# Fitting a minibinder to a bacterial NADAR domain

How can a small helical protein grip a surface crowded with charges? The site on this bacterial NADAR domain-containing protein mixes lysines and arginines with acidic groups, aromatic rings and exposed loop backbone. Its polar groups are comfortable in water, so a binder that covers them must offer good partners in return.

Target sequence: MAIYFYSTREEPYGCFSNFSSHGFKVDGKWWPTSEHYFQAQKFAGTEHELVILKAQTPKMAAEFGRDRRRPLRSDWEEVKDEIMLQAVLHKFKTHIALKELLLATGDEEIIEDAPGDYYWGIGRDGSGRNQLGITLMQVRSLLRQSDTDK

Starting minibinder, 94 residues: MRKERREEFREELRRELLRLAREGKVEDVMEAILRIAKKYAGLTPEAAEKIRDEVSEYLRDLFEDLEEYLAEPEKLEEVVEDIVDEVEEILEAQ

The predicted pose of the binder on its target:
């Protein structure tokens, strides 16, 4: 049976959303949400990265990240899946309750039911790639393996 | 696409997206984009997929925050223009 999530307000899986307030530290910087981290990496190494880091909300971070006037890194389409994987991995390693919730999903399919997003979610008609769900399932597998190896 | 046909494409797409958003029919936006793109420039499967992928950043926001956009006409016009620019860029590259 598949697990669907979308809004941060949903229980128990709303926290799978990149907008959830589950921050983490990378290279000495505290990222308020995985959305902040993901969007900022579009402009890694520039002043635009810091603008997004300091966005007051994940909604503002997303708005800044899609602004066509900012200089998107030329390899973005090649790296964006790996960057999302790193964002989600940091988030779920940092917050033990999230890690436990994710591992408790067993082997169930995880689906972002985002009607407007055909890449990270499944879109309105269910035809989207569900790349965020795939990423969550990848992180689940990695975290399960890490626990086994201890 | 020729210059005058490009301007016709942009005008038709802009008008249709604004109409759909103002009518609360954001669920129809992706279909409208693909239909109008095909009408003016033809549409390879690769370009269609790229449109679906890249427009999603803007379309997700419209789905989630439509009332905010309707209350701020300049913000709605800006996101629609961003979508039009993105689609045109993809069509020019196919």
């Amino acid at each position: 049976m598949a697990i669907y999530f979308y809004s941060t307000r949903e229980e128990p899986y709303g926290c799978f959303s990149n907008f959830s307030s589950h921050g983490f530290k990378v290279d000495g910087k505290w990222w308020p949400t995985s959305e902040h981290y993901f969007q900022a990496q579009k402009f890694a190494g520039t002043e635009h990265e810091l603008v997004i880091l300091k966005a007051q909300t994940p909604k503002m971070a997303a708005e800044f990240g899609r602004d066509r006037r900012r200089p998107l890194r030329s390899d973005w389409e090649e790296v964006k899946d790996e960057i999302m994987l790193q964002a989600v991995l940091h988030k779920f390693k940092t917050h033990i309750a999230l890690k436990e919730l994710l591992l408790a999903t067993g082997d169930e399919e995880i689906i972002e039911d985002a009607p407007g997003d055909y890449y990270w979610g499944i879109g309105r008609d269910g035809s989207g790639r569900n790349q965020l769900g795939i990423t969550l399932m990848q992180v689940r597998s990695l975290l399960r393996q890490s626990d086994t190896d201890k | 696409m020729r210059k005058e046909r490009r301007e016709e494409f942009r005008e038709e797409l802009r008008r249709e997206l604004l109409r759909l958003a103002r009518e609360g029919k954001v669920e129809d936006v992706m279909e409208a984009i693909l239909r109008i793109a095909k009408k003016y420039a033809g549409l390879t499967p690769e370009a269609a997929e790229k449109i679906r992928d890249e427009v999603s950043e803007y379309l997700r926001d419209l789905f989630e925050d439509l009332e905010e956009y309707l209350a701020e006409p300049e913000k709605l016009e800006e996101v629609v223009e961003d979508i039009v620019d993105e689609v045109e860029e993809i069509l020019e590259a196919q």

Nothing here is measured experimentally; structures and binding outcomes alike are computed. Each candidate mutates the template, meaning the best binder so far.

## 1. p.Ser56Asn

Ser56, in binder helix 3, rests against target Asp117 and hydrogen-bonds to the backbone of target Tyr118. Does p.Ser56Asn make the binder stickier?

No, it is predicted to be far less sticky. Asparagine keeps the backbone bond and adds a hydrogen bond to Asp117, but the binder loses its links to target Ser127 and Lys42. The larger side chain may nudge the helix out of place.

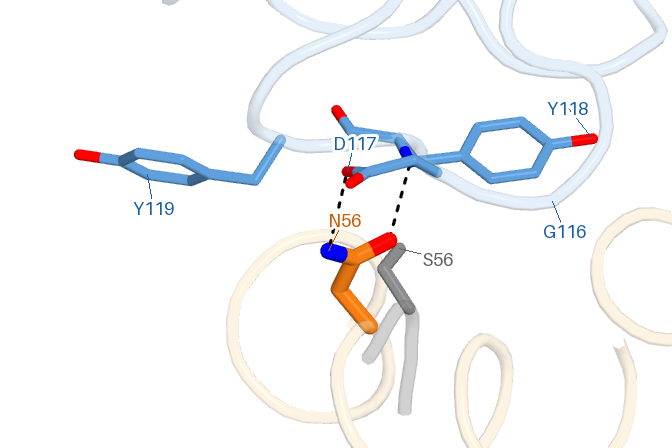
The p.Ser56Asn site, with the old side chain gray, the new one orange, and target residues including Asp117 and Tyr118 blue. In every panel, a dashed line is a polar contact in that particular model; a bond that most other predictions lack is treated as absent in the text.

## 2. p.Phe63Glu

Further along helix 3, Phe63 covers target Pro115 and Gly116. Would ordering p.Phe63Glu give you a better binder?

No, the prediction is a much worse one. Glutamate still meets Pro115 and forms a salt bridge with target Arg124, but leaves Gly116. That bridge probably cannot repay the cost of putting a charge on a largely nonpolar patch.

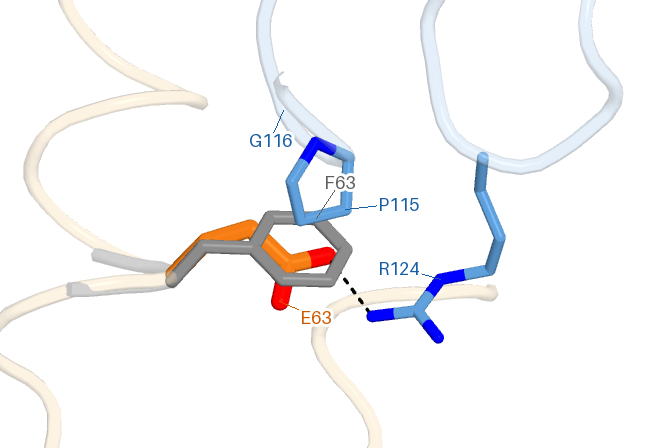
The p.Phe63Glu site beside target Pro115, Gly116 and Arg124.

## 3. p.Glu49His

Glu49, early in binder helix 3, makes a salt bridge with target Arg129. Is binding enhanced by p.Glu49His?

No, predicted binding is essentially unaltered, and the template stays. Histidine only grazes Arg129, so this bridge seems dispensable, perhaps because binder Asp53 pairs with the same arginine.

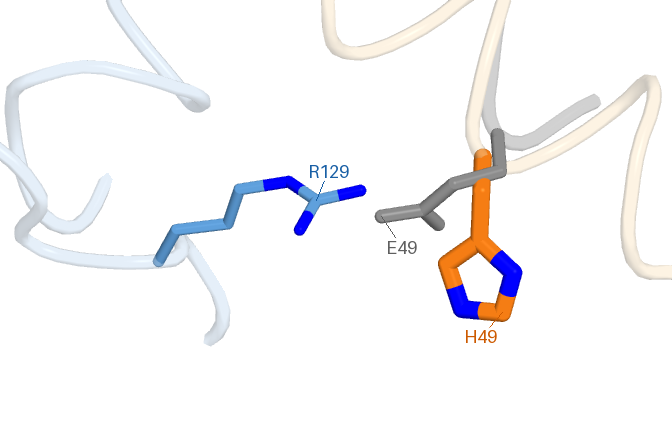
The p.Glu49His site beside target Arg129.

## 4. p.Arg52Thr

Arg52, in binder helix 3, lies against target Tyr118 and hydrogen-bonds to target Ser127. Say we engineer in p.Arg52Thr: gain, loss, or no real change?

A large predicted loss. The candidate cannot be placed reliably on the target, so its contacts are unknown. Threonine is plausibly too short to cover the tyrosine and reach the serine.

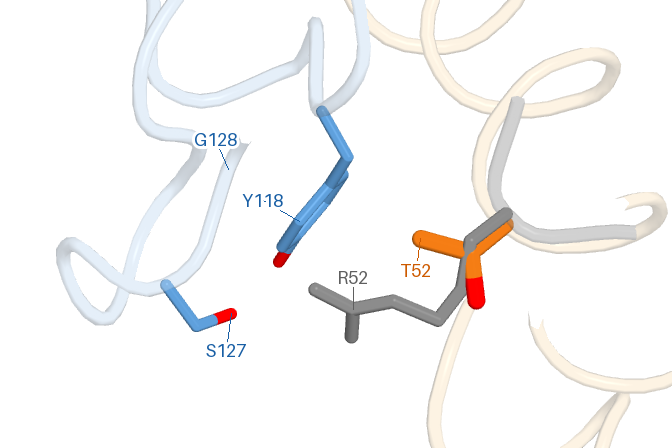
The p.Arg52Thr candidate laid onto the template's pose, near target Tyr118 and Ser127.

## 5. p.Leu59Trp

Leu59, midway along binder helix 3, sits against target Gly116. Gain, loss or no change from p.Leu59Trp?

A steep loss in computed binding. Tryptophan touches target Tyr118 as well as Gly116, while binder Asp65 stops packing against target Lys59. The contacts hardly explain so large a drop, though the ring may be too bulky here.

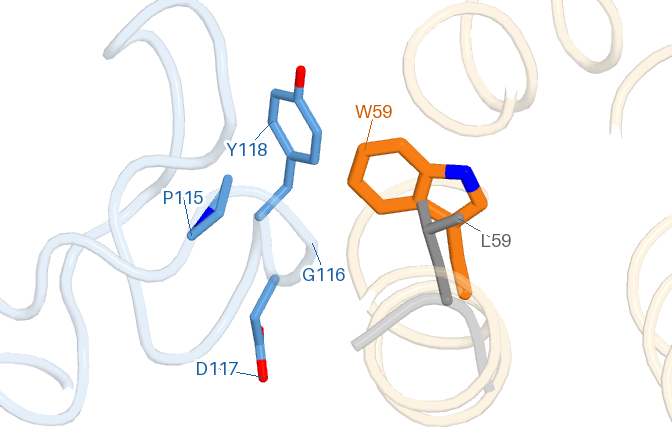
The p.Leu59Trp site against the target loop from Pro115 to Tyr118.

## 6. p.Glu27Lys + p.Glu57Asp + p.Asp61Leu + p.Glu64Asp

Glu27, in binder helix 2, touches target Arg124. In helix 3, Glu57 pairs with target Lys42, Asp61 pairs with target Arg66 near the like-charged target Glu63, and Glu64 hydrogen-bonds to target Tyr6. Do these four mutations make the binder stickier?

No, it is modelled as about equally sticky, and the template is unchanged. Both new aspartates preserve their predecessors' polar bonds. Leu61 trades a salt bridge and a repulsion for packing, while Lys27 brings positive charge near Arg124. The effects may cancel, or each may be small.

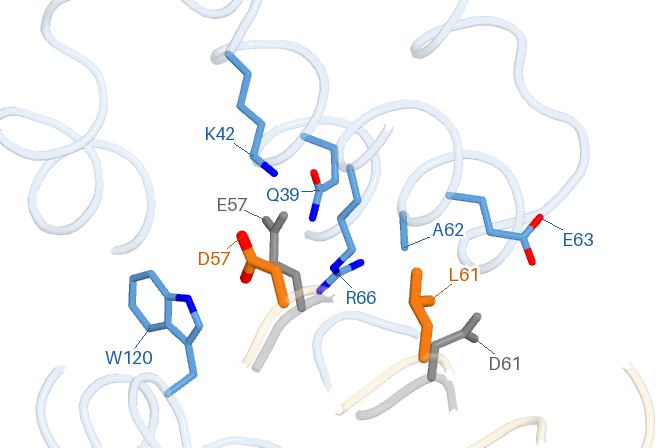
The p.Glu57Asp + p.Asp61Leu sites with target Lys42, Glu63 and Arg66.

## 7. p.Arg52Lys

Binder Arg52 spans target Tyr118 and Ser127. Would ordering p.Arg52Lys give you a better binder?

Yes, a better one is predicted, and it becomes the template. Lysine keeps both the packing and the hydrogen bond. Set beside threonine, this suggests the position needs a long chain with a donor at its tip. The contacts do not show why lysine beats arginine.

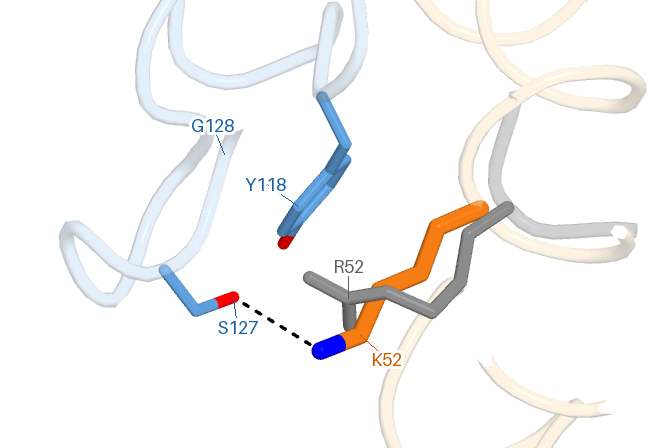
The p.Arg52Lys site with target Tyr118, Ser127 and Gly128.

## 8. p.Leu59His + p.Arg60His

Binder Leu59 touches target Gly116. Its neighbour Arg60 bonds backbone to backbone with that glycine and forms salt bridges with target Glu112 and Asp117. Is binding enhanced by histidine at both positions?

No, predicted binding is greatly diminished. His59 hydrogen-bonds to the Gly116 backbone, but His60 merely brushes the target and its salt bridges vanish. Abandoning those acids is a likely cost, although either mutation could be responsible.

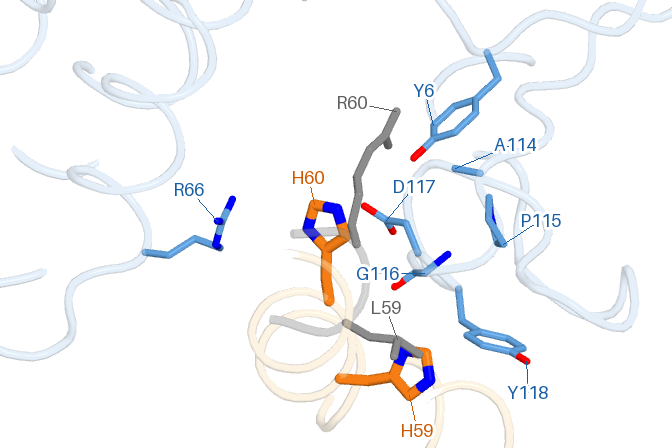
The p.Leu59His + p.Arg60His sites near target Gly116, Asp117 and Tyr118.

## 9. p.Met30Ser + p.Asp53Asn + p.Phe63Glu + p.Pro73Glu

Met30, in binder helix 2, leans on target Tyr118. Binder Asp53 meets target Tyr119 and Arg129, Phe63 covers target Pro115 and Gly116, and Pro73 in helix 4 has no lasting target contact. Say we make all four mutations: gain, loss, or no real change?

A heavy predicted loss, with no dependable bound arrangement. Since p.Phe63Glu is harmful alone, it is a suspect, but shortening Met30 or neutralizing Asp53 could contribute.

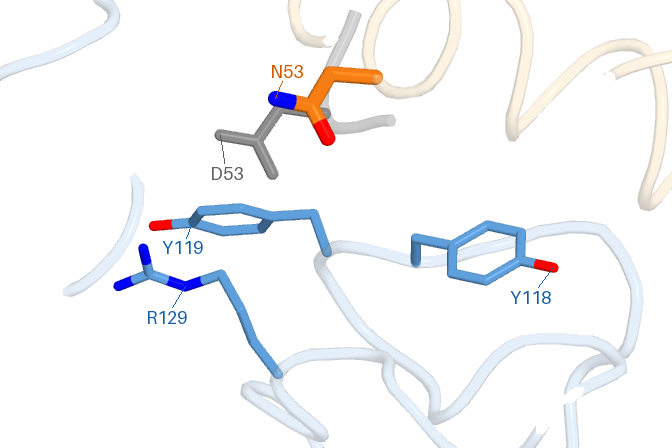
The p.Asp53Asn site with target Tyr118, Tyr119 and Arg129.

## 10. p.Ser56Thr

Binder Ser56 nestles against target Asp117 and bonds to the Tyr118 backbone. Gain, loss or no change from p.Ser56Thr?

A large computed loss, even though threonine keeps those contacts and adds a bond to the backbone of target Tyr119. Packing against target Tyr6 and a backbone bond with target Arg124 disappear elsewhere. As with asparagine, extra bulk seems to disturb how the binder sits.

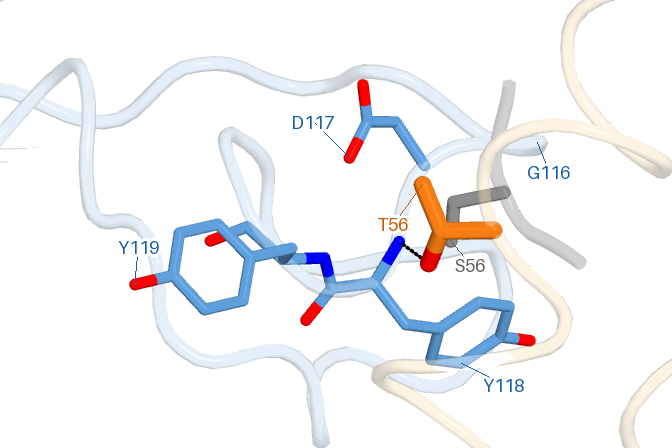
The p.Ser56Thr site against the target loop from Gly116 to Tyr119.

## 11. p.Met30Glu + p.Phe63Met + p.Glu64Met + p.Asp65Glu

Binder Met30 and Phe63 touch target Tyr118 and Pro115 respectively. Binder Glu64 bonds to target Tyr6, and its neighbour Asp65 pairs with target Lys59. Does this set make the binder stickier?

No, it is expected to be much less sticky, and its position on the target is uncertain. Placing a charge beside Tyr118 and removing the partner of Tyr6 are possible causes, which this candidate cannot separate.

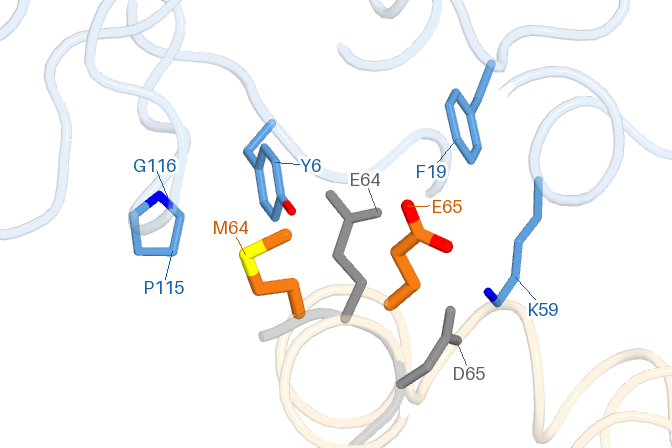
The p.Glu64Met + p.Asp65Glu sites with target Tyr6, Phe19 and Lys59.

## 12. p.Tyr58Asp + p.Phe63His

In binder helix 3, Tyr58 rests on target Arg66, and Phe63 on target Pro115 and Gly116. Would ordering this pair give you a better binder?

Yes, according to the prediction, and both mutations join Lys52 in the template. Asp58 forms a salt bridge with target Arg68, while His63, unlike glutamate, keeps both loop contacts. An acid facing arginines and a flat ring on the loop make chemical sense, but neither can be credited alone.

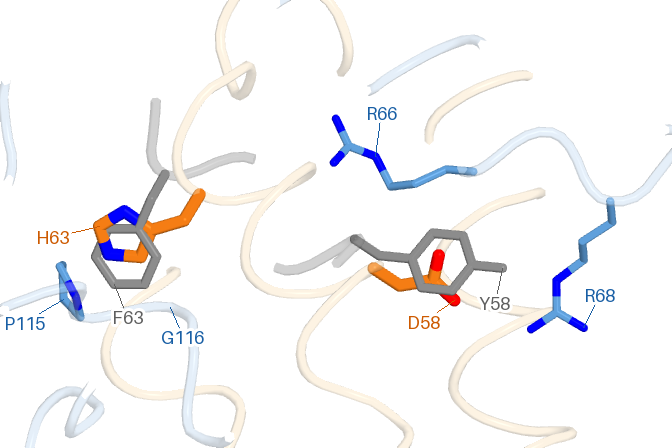
The p.Tyr58Asp + p.Phe63His sites with target Arg66, Arg68, Pro115 and Gly116.

## 13. p.Asp53Ala + p.Ser56Thr + p.Asp58Leu + p.Glu86Ser

Binder Asp53 pairs with target Arg129, and Ser56 bonds to the target's loop backbone. Binder Asp58 and, from helix 4, Glu86 both pair with target Arg68. Is binding enhanced by these four mutations?

No, modelled binding is sharply diminished, and no trustworthy complex emerges. Threonine at 56 is costly by itself, and stripping acids that face arginines probably adds to the harm.

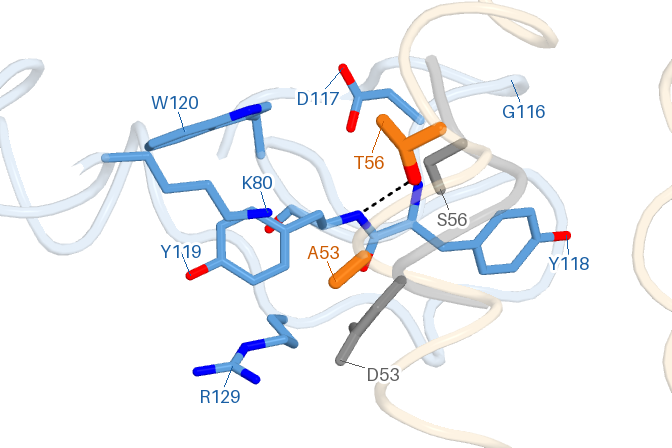
The p.Asp53Ala + p.Ser56Thr sites with target Asp117, Tyr118, Tyr119 and Arg129.

## 14. p.Glu64Met

Binder Glu64 lies against target Tyr6 and hydrogen-bonds to it. Say we introduce p.Glu64Met alone: gain, loss, or no real change?

A large predicted loss. Methionine leaves Tyr6 for target Phe19. Aspartate keeps the hydrogen bond and is tolerated within candidate 6, which suggests that an acceptor matters more here than nonpolar contact.

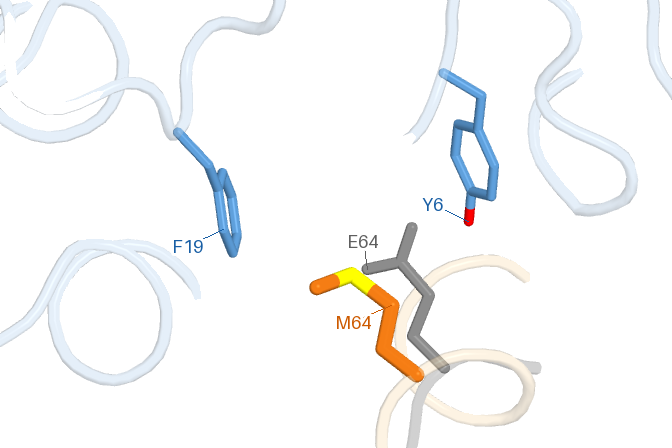
The p.Glu64Met site with target Tyr6 and Phe19.

## 15. p.Glu27Asp + p.Asp61Leu + p.Asp65Tyr + p.Val79Ile

Binder Glu27, Asp61 and Asp65 pair with target Arg124, Arg66 and Lys59 respectively, with Asp65 also near target Glu63. Val79, in binder helix 4, makes no consistent target contact. Gain, loss or no change from this set?

A predicted gain, making this the template. Asp27 keeps its bridge, Leu61 covers target Ala62, Glu63 and Arg66, Tyr65 lies on target Phe19 and Lys59, and Ile79 reaches Arg66. Broader packing and less repulsion probably help, but the credit cannot be assigned, and Leu61 also appears in candidate 6 without a net gain.

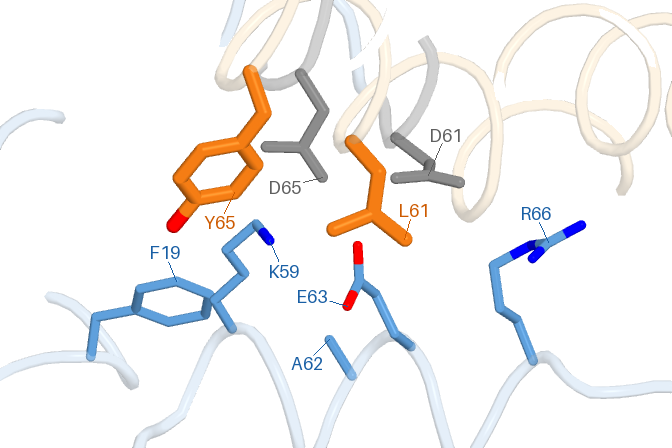
The p.Asp61Leu + p.Asp65Tyr sites with target Phe19, Lys59, Ala62, Glu63 and Arg66.

## What does this target want?

Candidate 15 is the best overall and is predicted to bind far better than the starting design, with a confidently modelled interface. It carries p.Glu27Asp + p.Arg52Lys + p.Tyr58Asp + p.Asp61Leu + p.Phe63His + p.Asp65Tyr + p.Val79Ile.

Final sequence: MRKERREEFREELRRELLRLAREGKVDDVMEAILRIAKKYAGLTPEAAEKIKDEVSEDLRLLHEYLEEYLAEPEKLEEIVEDIVDEVEEILEAQ

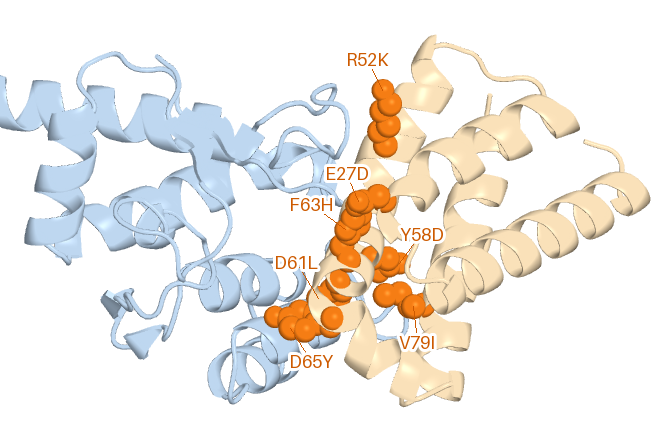
The final complex, with the target pale blue, the binder pale orange, and side chains that differ from the start as orange spheres.

The predictions favor a binder whose helix 3 fits closely along the target loop from Pro115 to Tyr119. That means a long lysine at binder position 52, a small serine at 56, leucine at 59 and a flat ring at 63, with an acid at 64 to meet target Tyr6.

On the weaker evidence of combined mutations, they also favor keeping binder Met30 on target Tyr118 and binder Arg60 beside target Glu112 and Asp117. Acids at 53 and 58 suit the target's arginines, while binder Leu61, Tyr65 and Ile79 supply packing along the target helix from Lys59 to Arg66.

They argue against extra bulk at 56 or 59, a short side chain at 52, glutamate at 63 and methionine at 64, even when the change offers a new hydrogen bond or salt bridge.